# Reading a minibinder interface on AP complex subunit sigma

The starting design is a 70-residue helical minibinder that rests its first two helices against AP complex subunit sigma from Dikarya. All structures and changes in binding described here come from prediction, with nothing measured in the lab.

Target sequence: MLRWLLVQNRQGKTRLAKFYVPFDDDEKVRLKGEVHRLVAPRDQKYQSNFVEYRNYKVVYRRYAGLFFCVCIDANDNELAYLEAIHLFVEVLDSFFGNVCELDLVFHFYKVYAILDEIFLAGEIEETSKITVLNRLDQLERLE

Starting design: GPSFPARLYLSIVRALKAGMPPAEIYEYLMNVLDPEQRKIFRRIGADLKYLVKAGEDPAIKRALRELARQ

In silico complex, binder last:
Amino acid sequence: MLRWLLVQNRQGKTRLAKFYVPFDDDEKVRLKGEVHRLVAPRDQKYQSNFVEYRNYKVVYRRYAGLFFCVCIDANDNELAYLEAIHLFVEVLDSFFGNVCELDLVFHFYKVYAILDEIFLAGEIEETSKITVLNRLDQLERLE
Amino acid sequence: GPSFPARLYLSIVRALKAGMPPAEIYEYLMNVLDPEQRKIFRRIGADLKYLVKAGEDPAIKRALRELARQ
């Protein structure tokens, strides 16, 4: 099960956060710092995109100076979640045209809509880029 | 382009119009805004009349005032 999703910049500043299980505010602050310290110094060439975090796994991918991180149960398929992160990045990039860190902030409601198309209630819901983009296109027309 | 206060204001209004609950908008903004940006956010709620070009929907105005009271 997906526990949380974070997108952080190189300095560890949060640009997107979603929690699929309850966390209190103190724990949210702590895990944001812990995740940054775990993923930011890693060498993409020599280290995997998977890291142990407490009794869980963190799956991450770097893109455009951002770290896209998800926390999953130890028995979850980390490769499926790595592909889901890749899909999320590709959809963002297609939707915004060379997505940047401030697009996430100034268009956060659309970013959450994209996220919810791919991840629903802590599960991978959609795996097709075309399907996600078509659903988002329909939602924009209804606004 | 538009200034940061205007862009942040528009982002909040768009989220409200899309049906995002004010409590979730507040939580998101507190996750991503630094202290200087939080000052701007609080002033948007207080200075609504200066930034209202997106319309004067009474429900949107109530939600903006609720957010500013945080």

Binder helix 1 lays F4, R7 and S11 against target F106, with S11 also hydrogen bonding to its backbone. Binder R14, A15, A18 and the loop residue M20 cover target F108, Y109 and Y112. On binder helix 2, Y28 hydrogen bonds to the backbone of target R15 and L104, while N31 and V32 meet the target's T14–A17 stretch.

Each variant is built on the best design so far and compared with it. Mutations always refer to the binder.

## 1. What do I12Q, Y28W and V32Q do?

Result: The variant comes out far behind in the prediction and is dropped. It cannot be placed reliably, so its contacts are unknown. Tryptophan lacks the hydroxyl of binder Y28, which could cost the backbone hydrogen bonds, and the glutamines put polar groups where hydrophobic side chains lay near target F108, T14 and R15.

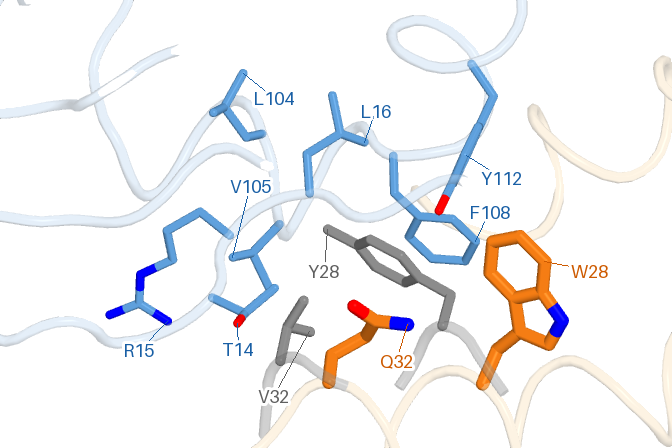
Y28W and V32Q, overlaid on the earlier pose near target R15, L104 and F108, with old side chains gray, new ones orange and target residues blue. In every panel, a dashed line is a polar contact in that particular model; some don't hold up in repeat predictions, and the text doesn't count them.

## 2. What happens with F4T, R7N and S11L?

Result: This is a poorer predicted binder, and the starting design stays. No dependable pose emerges. All three original residues touch target F106, so shrinking two and removing the serine hydroxyl plausibly loosens the hold on that ring and its backbone.

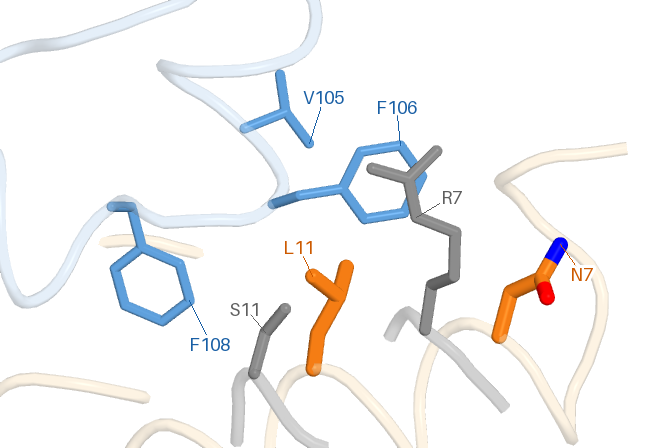
S11L and R7N beside target V105, F106 and F108.

## 3. How do M20V, V32I and D34S fare?

Result: They come out far behind in the prediction and are discarded. The binder's position is uncertain. Valine may be too short to reach target F108 and Y112 from the loop, or isoleucine may crowd target R15. Binder D34 only grazed target K13.

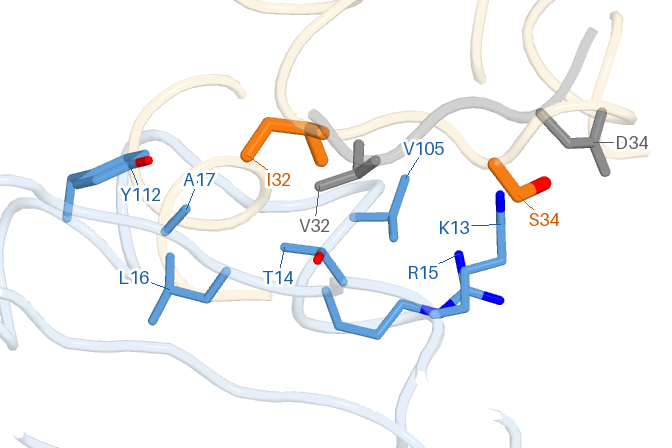
V32I and D34S, overlaid on the earlier pose near target K13, T14 and R15.

## 4. What follows from R14G and N31M?

Result: The variant is a better predicted binder, and both mutations are kept. Binder M31 gives up asparagine's hydrogen bond to target K32 and lies across target T14, L16 and A17. Binder V32 gains a backbone hydrogen bond to target R15, while G14 loses most contact with target Y109. Methionine's broader nonpolar contact may outweigh the losses, which include the salt bridge from binder E27 to target K28, but neither mutation is tested alone.

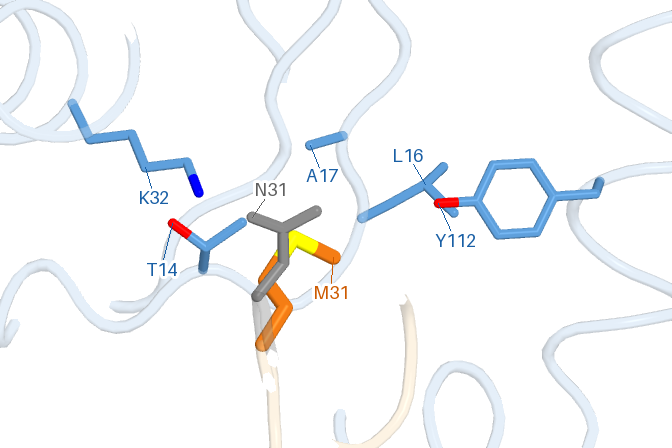
N31M among target T14, L16, A17 and K32.

## 5. What do S11A, A15K and M31L change?

Result: The prediction puts this variant far behind, so it is set aside. With no trustworthy pose, the cause is open. Alanine removes the hydroxyl near target F106, lysine brings bulk and charge against target F108 and Y109, and branched leucine may fit differently from methionine.

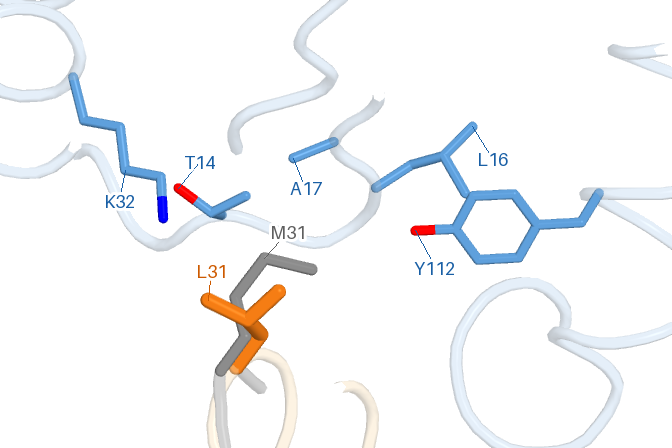
M31L, overlaid on the earlier pose near target T14, L16 and A17.

## 6. How do M20F, E24R and A46S compare?

Result: They come out ahead in the prediction, and all are carried forward. Binder M20 was touching target F108 and Y109; F20 reaches Y112 as well. A ring nestled among aromatic rings is the likeliest explanation, since positions 24 and 46 make no lasting target contact before or after, though indirect effects remain possible.

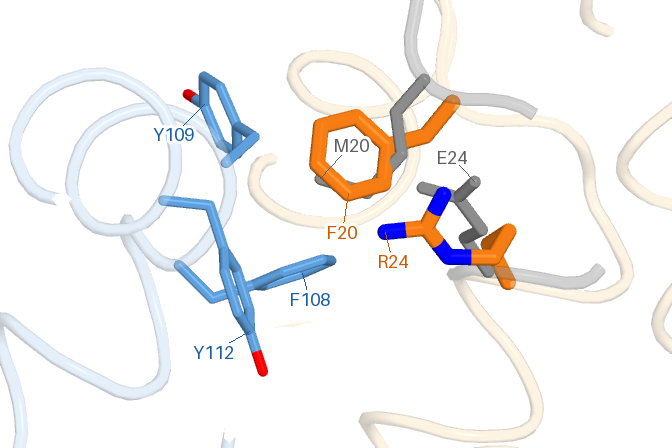
M20F and E24R, shown with target F108, Y109 and Y112.

## 7. What happens with L8M and V32L?

Result: This is a far poorer predicted binder and is not kept. Binder M8 reaches target F106 and F108, but L32 loses valine's backbone hydrogen bond to target R15 and trades V105 for L16. The binder shifts, drawing its A15 and F20 off target F108. The longer side chains may disturb the fit even while adding contacts.

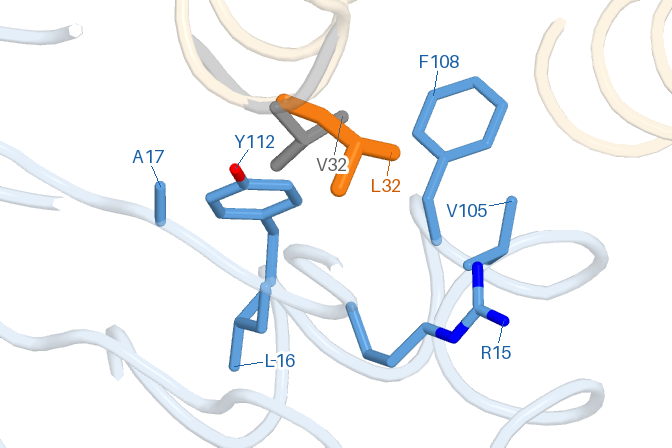
V32L near target R15, L16 and V105, with the old binder overlaid on the new pose.

## 8. What do R7K and M31Q do?

Result: The pair comes out far behind in the prediction and is dropped. Binder K7 still touches target F106. Binder Q31 hydrogen bonds to target K32 but abandons T14, L16 and A17, suggesting that this polar link is a poor substitute for methionine's packing.

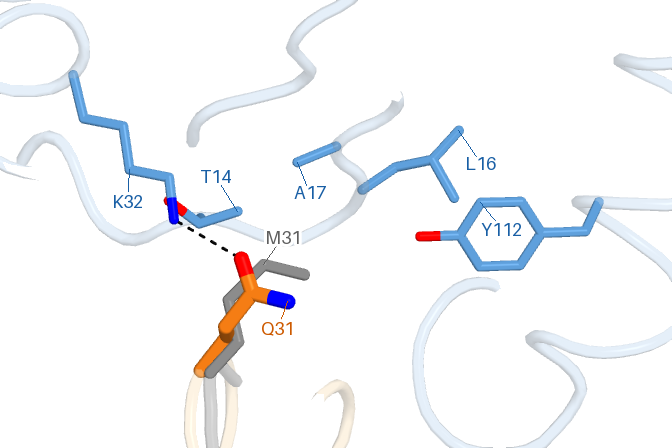
M31Q with target T14, L16, A17 and K32.

## 9. How do A15V and Y28W fare?

Result: They give a far poorer predicted binder, and neither is retained. The pose is unresolved, as it was with W28 in variant 1. Tryptophan may be too bulky beside target V105, F108 and Y112, but valine could also crowd alanine's place against target F108 and Y109.

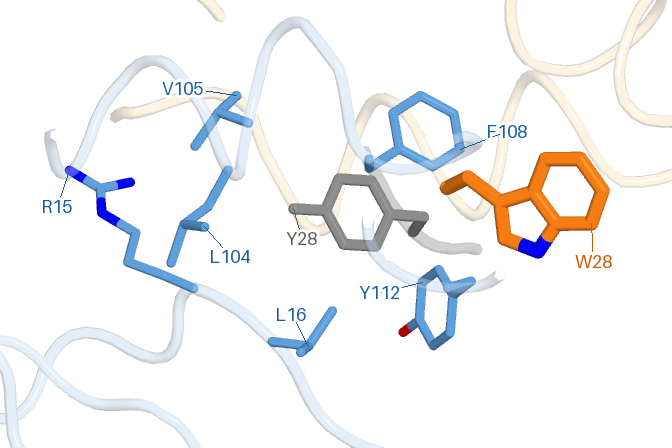
Y28W, overlaid on the earlier pose near target V105, F108 and Y112.

## 10. What follows from Y28H and L29F?

Result: The variant comes out ahead in the prediction and becomes the best design so far. Binder H28 replaces tyrosine's hydrogen bonds to target R15 and L104 with one to the V105 backbone, while staying against F108. Binder F29 rests on target F108, which leucine only brushed. The smaller and larger side chains may complement each other around that ring.

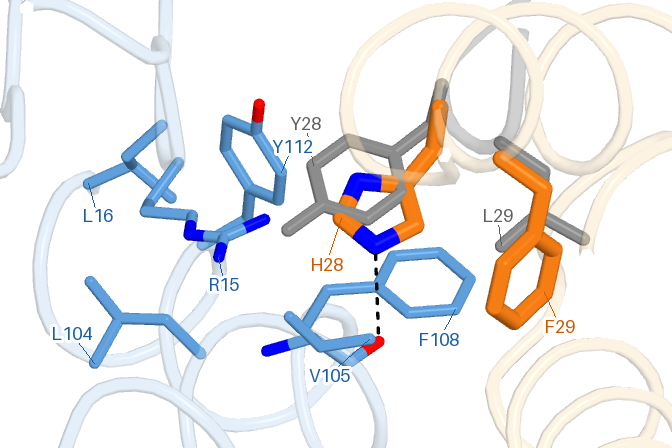
Y28H and L29F near target R15, L104, V105 and F108.

## 11. What do F41L and K61R change?

Result: The variant comes out about level in the prediction and is not adopted. Neither position, on binder helices 3 and 5, holds a persistent target contact before or after, which fits the lack of change.

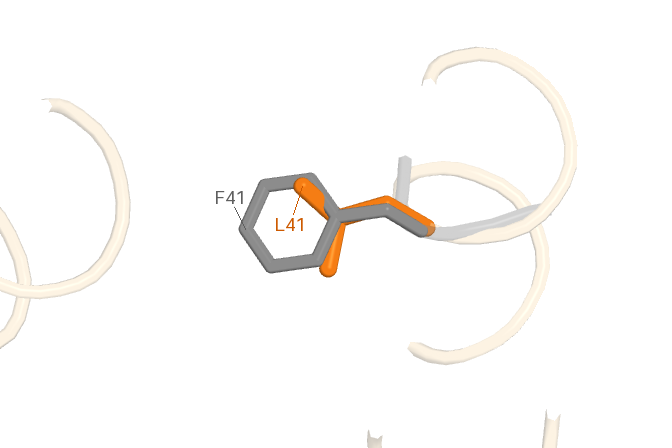
F41L, with no target residue near enough to draw.

## 12. How do A18V and H28E compare?

Result: This is a poorer predicted binder, so both are left out. Binder V18 keeps alanine's contact with target Y109. Binder E28 gains a hydrogen bond to target Y112 but loses the one to the V105 backbone. A carboxylate cannot donate to a backbone carbonyl and may be costly to bury beside target F108.

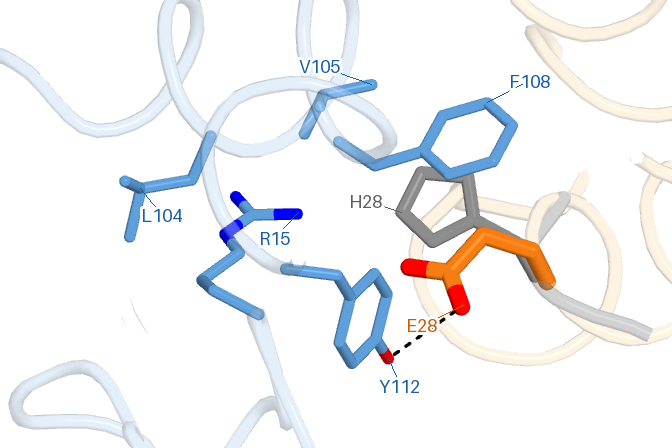
H28E beside target V105, F108 and Y112.

## 13. What happens with L8W, F29W and M31W?

Result: The prediction places the variant far behind, and it is discarded. Binder W8 stays on target F106, and W29 spreads from F108 onto V105 and F106. Binder W31 leaves target L16 and A17 for F19, K28 and K32, while binder V32 loses target V105. The large rings seem to gain contacts at the expense of the existing fit.

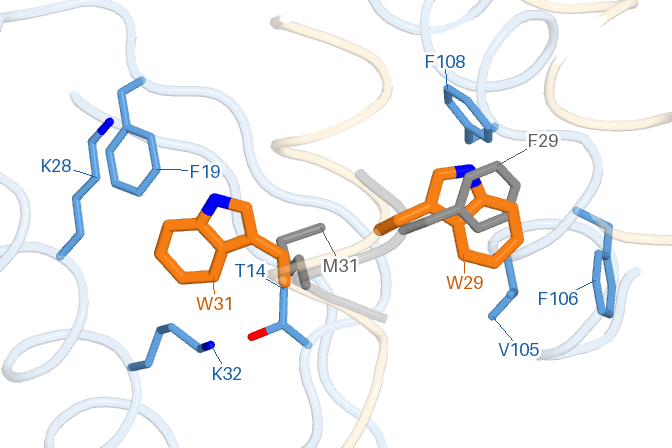
M31W and F29W among target T14, F19, K32, F106 and F108.

## 14. What do R7L and F29V do?

Result: They come out behind in the prediction and are dropped. Binder L7 still meets target F106, but V29 no longer reaches target F108. That gap is a plausible cause, even though a potentially repulsive pairing of binder R38 with target K13 also disappears.

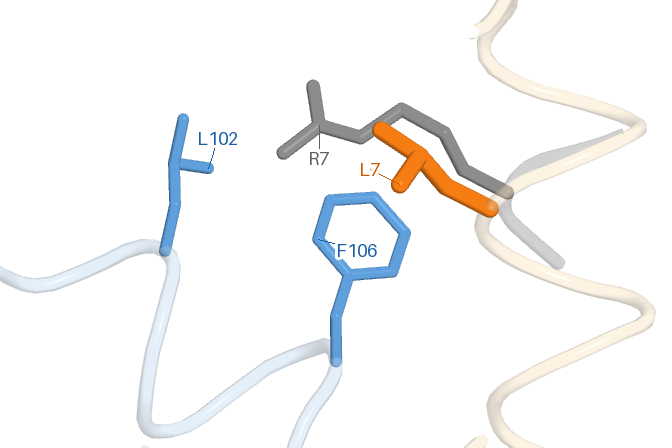
R7L near target L102 and F106.

## 15. How do R7L, G14V and F29L fare?

Result: The variant is a far poorer predicted binder and is set aside. Binder L7 and L29 keep touching target F106 and F108, and V14 adds contact with target Y109. The hydrogen bond from binder H28 moves from target V105 to L104, and binder R24 approaches the similarly charged target K18. These changes do not clearly explain so large a drop.

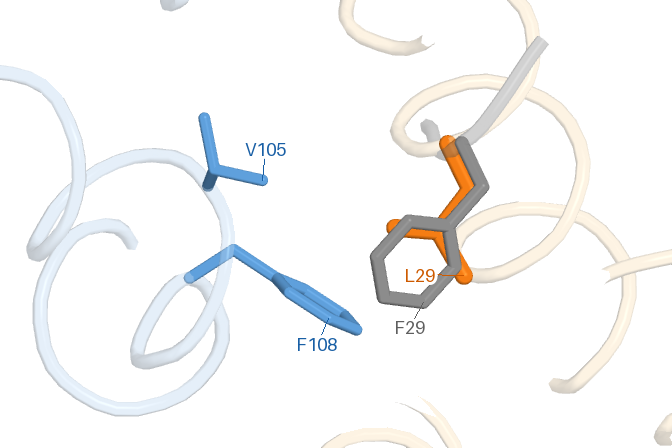
F29L beside target V105 and F108.

## 16. What follows from F4M, F29Y and M31Q?

Result: This variant comes out far behind in the prediction and is not kept. Binder M4 and Y29 preserve the contacts with target F106 and F108. As in variant 8, binder Q31 swaps target T14, L16 and A17 for a hydrogen bond to K32, making it the leading suspect.

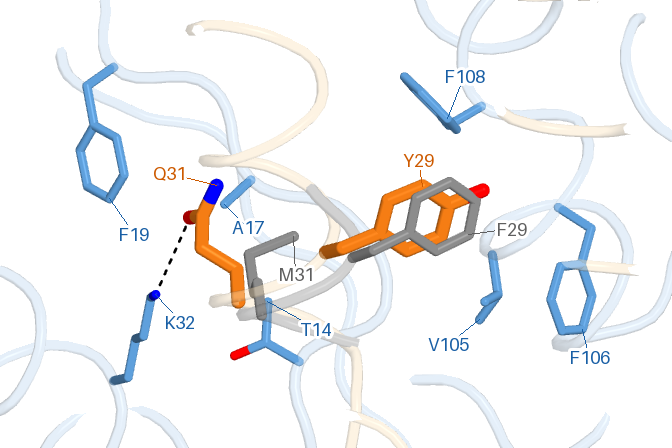
M31Q and F29Y near target T14, A17, K32 and F108.

## 17. What do R7P and H28D change?

Result: They make a far poorer predicted binder and are dropped. No reliable placement is found. Proline could distort binder helix 1 beside target F106, while aspartate would put a charge next to target F108 and could forfeit histidine's hydrogen bond.

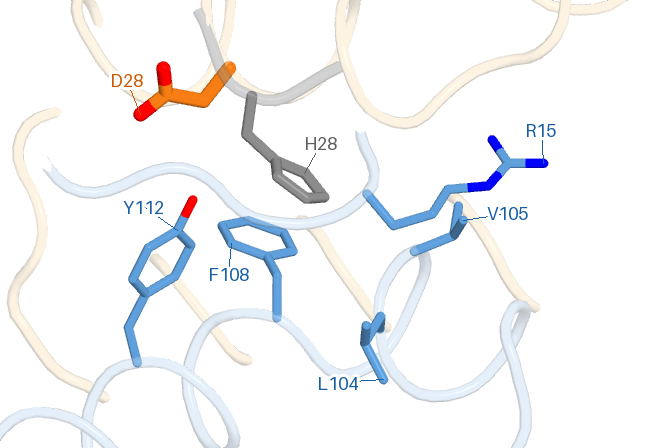
H28D, overlaid on the earlier pose near target L104, V105 and F108.

## What this target wants from a binder

The best design overall is variant 10, carrying R14G, M20F, E24R, Y28H, L29F, N31M and A46S. It is a far better predicted binder than the start, and its interface is modelled with confidence.

Final design: GPSFPARLYLSIVGALKAGFPPARIYEHFMMVLDPEQRKIFRRIGSDLKYLVKAGEDPAIKRALRELARQ

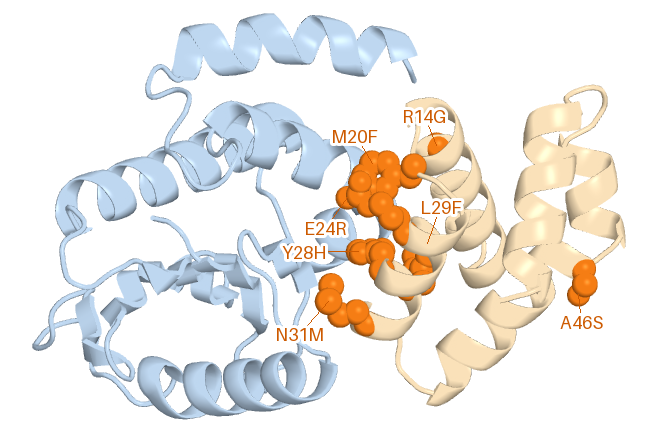
The final complex, with the target pale blue, the binder pale orange and side chains that differ from the start as orange spheres.

The predictions favor close cover of the target's aromatic patch. Binder F4, R7 and L8 surround target F106, with serine at 11 bonding to its backbone. Small alanines at 15 and 18 sit against target Y109, phenylalanine at 20 spans target F108, Y109 and Y112, and I25 and F29 enclose target F108.

They also favor a neutral ring that can hydrogen bond to the target backbone at binder position 28, with histidine in the best design. Flexible, nonpolar methionine suits position 31 over target T14, L16 and A17, and compact valine suits 32 beside target R15 and V105.

The predictions argue against acids or tryptophan at 28, glutamine or tryptophan at 31, valine at 20 or 29, and larger side chains at 15 or 32. Because every mutation is tested alongside others, these preferences remain inferences.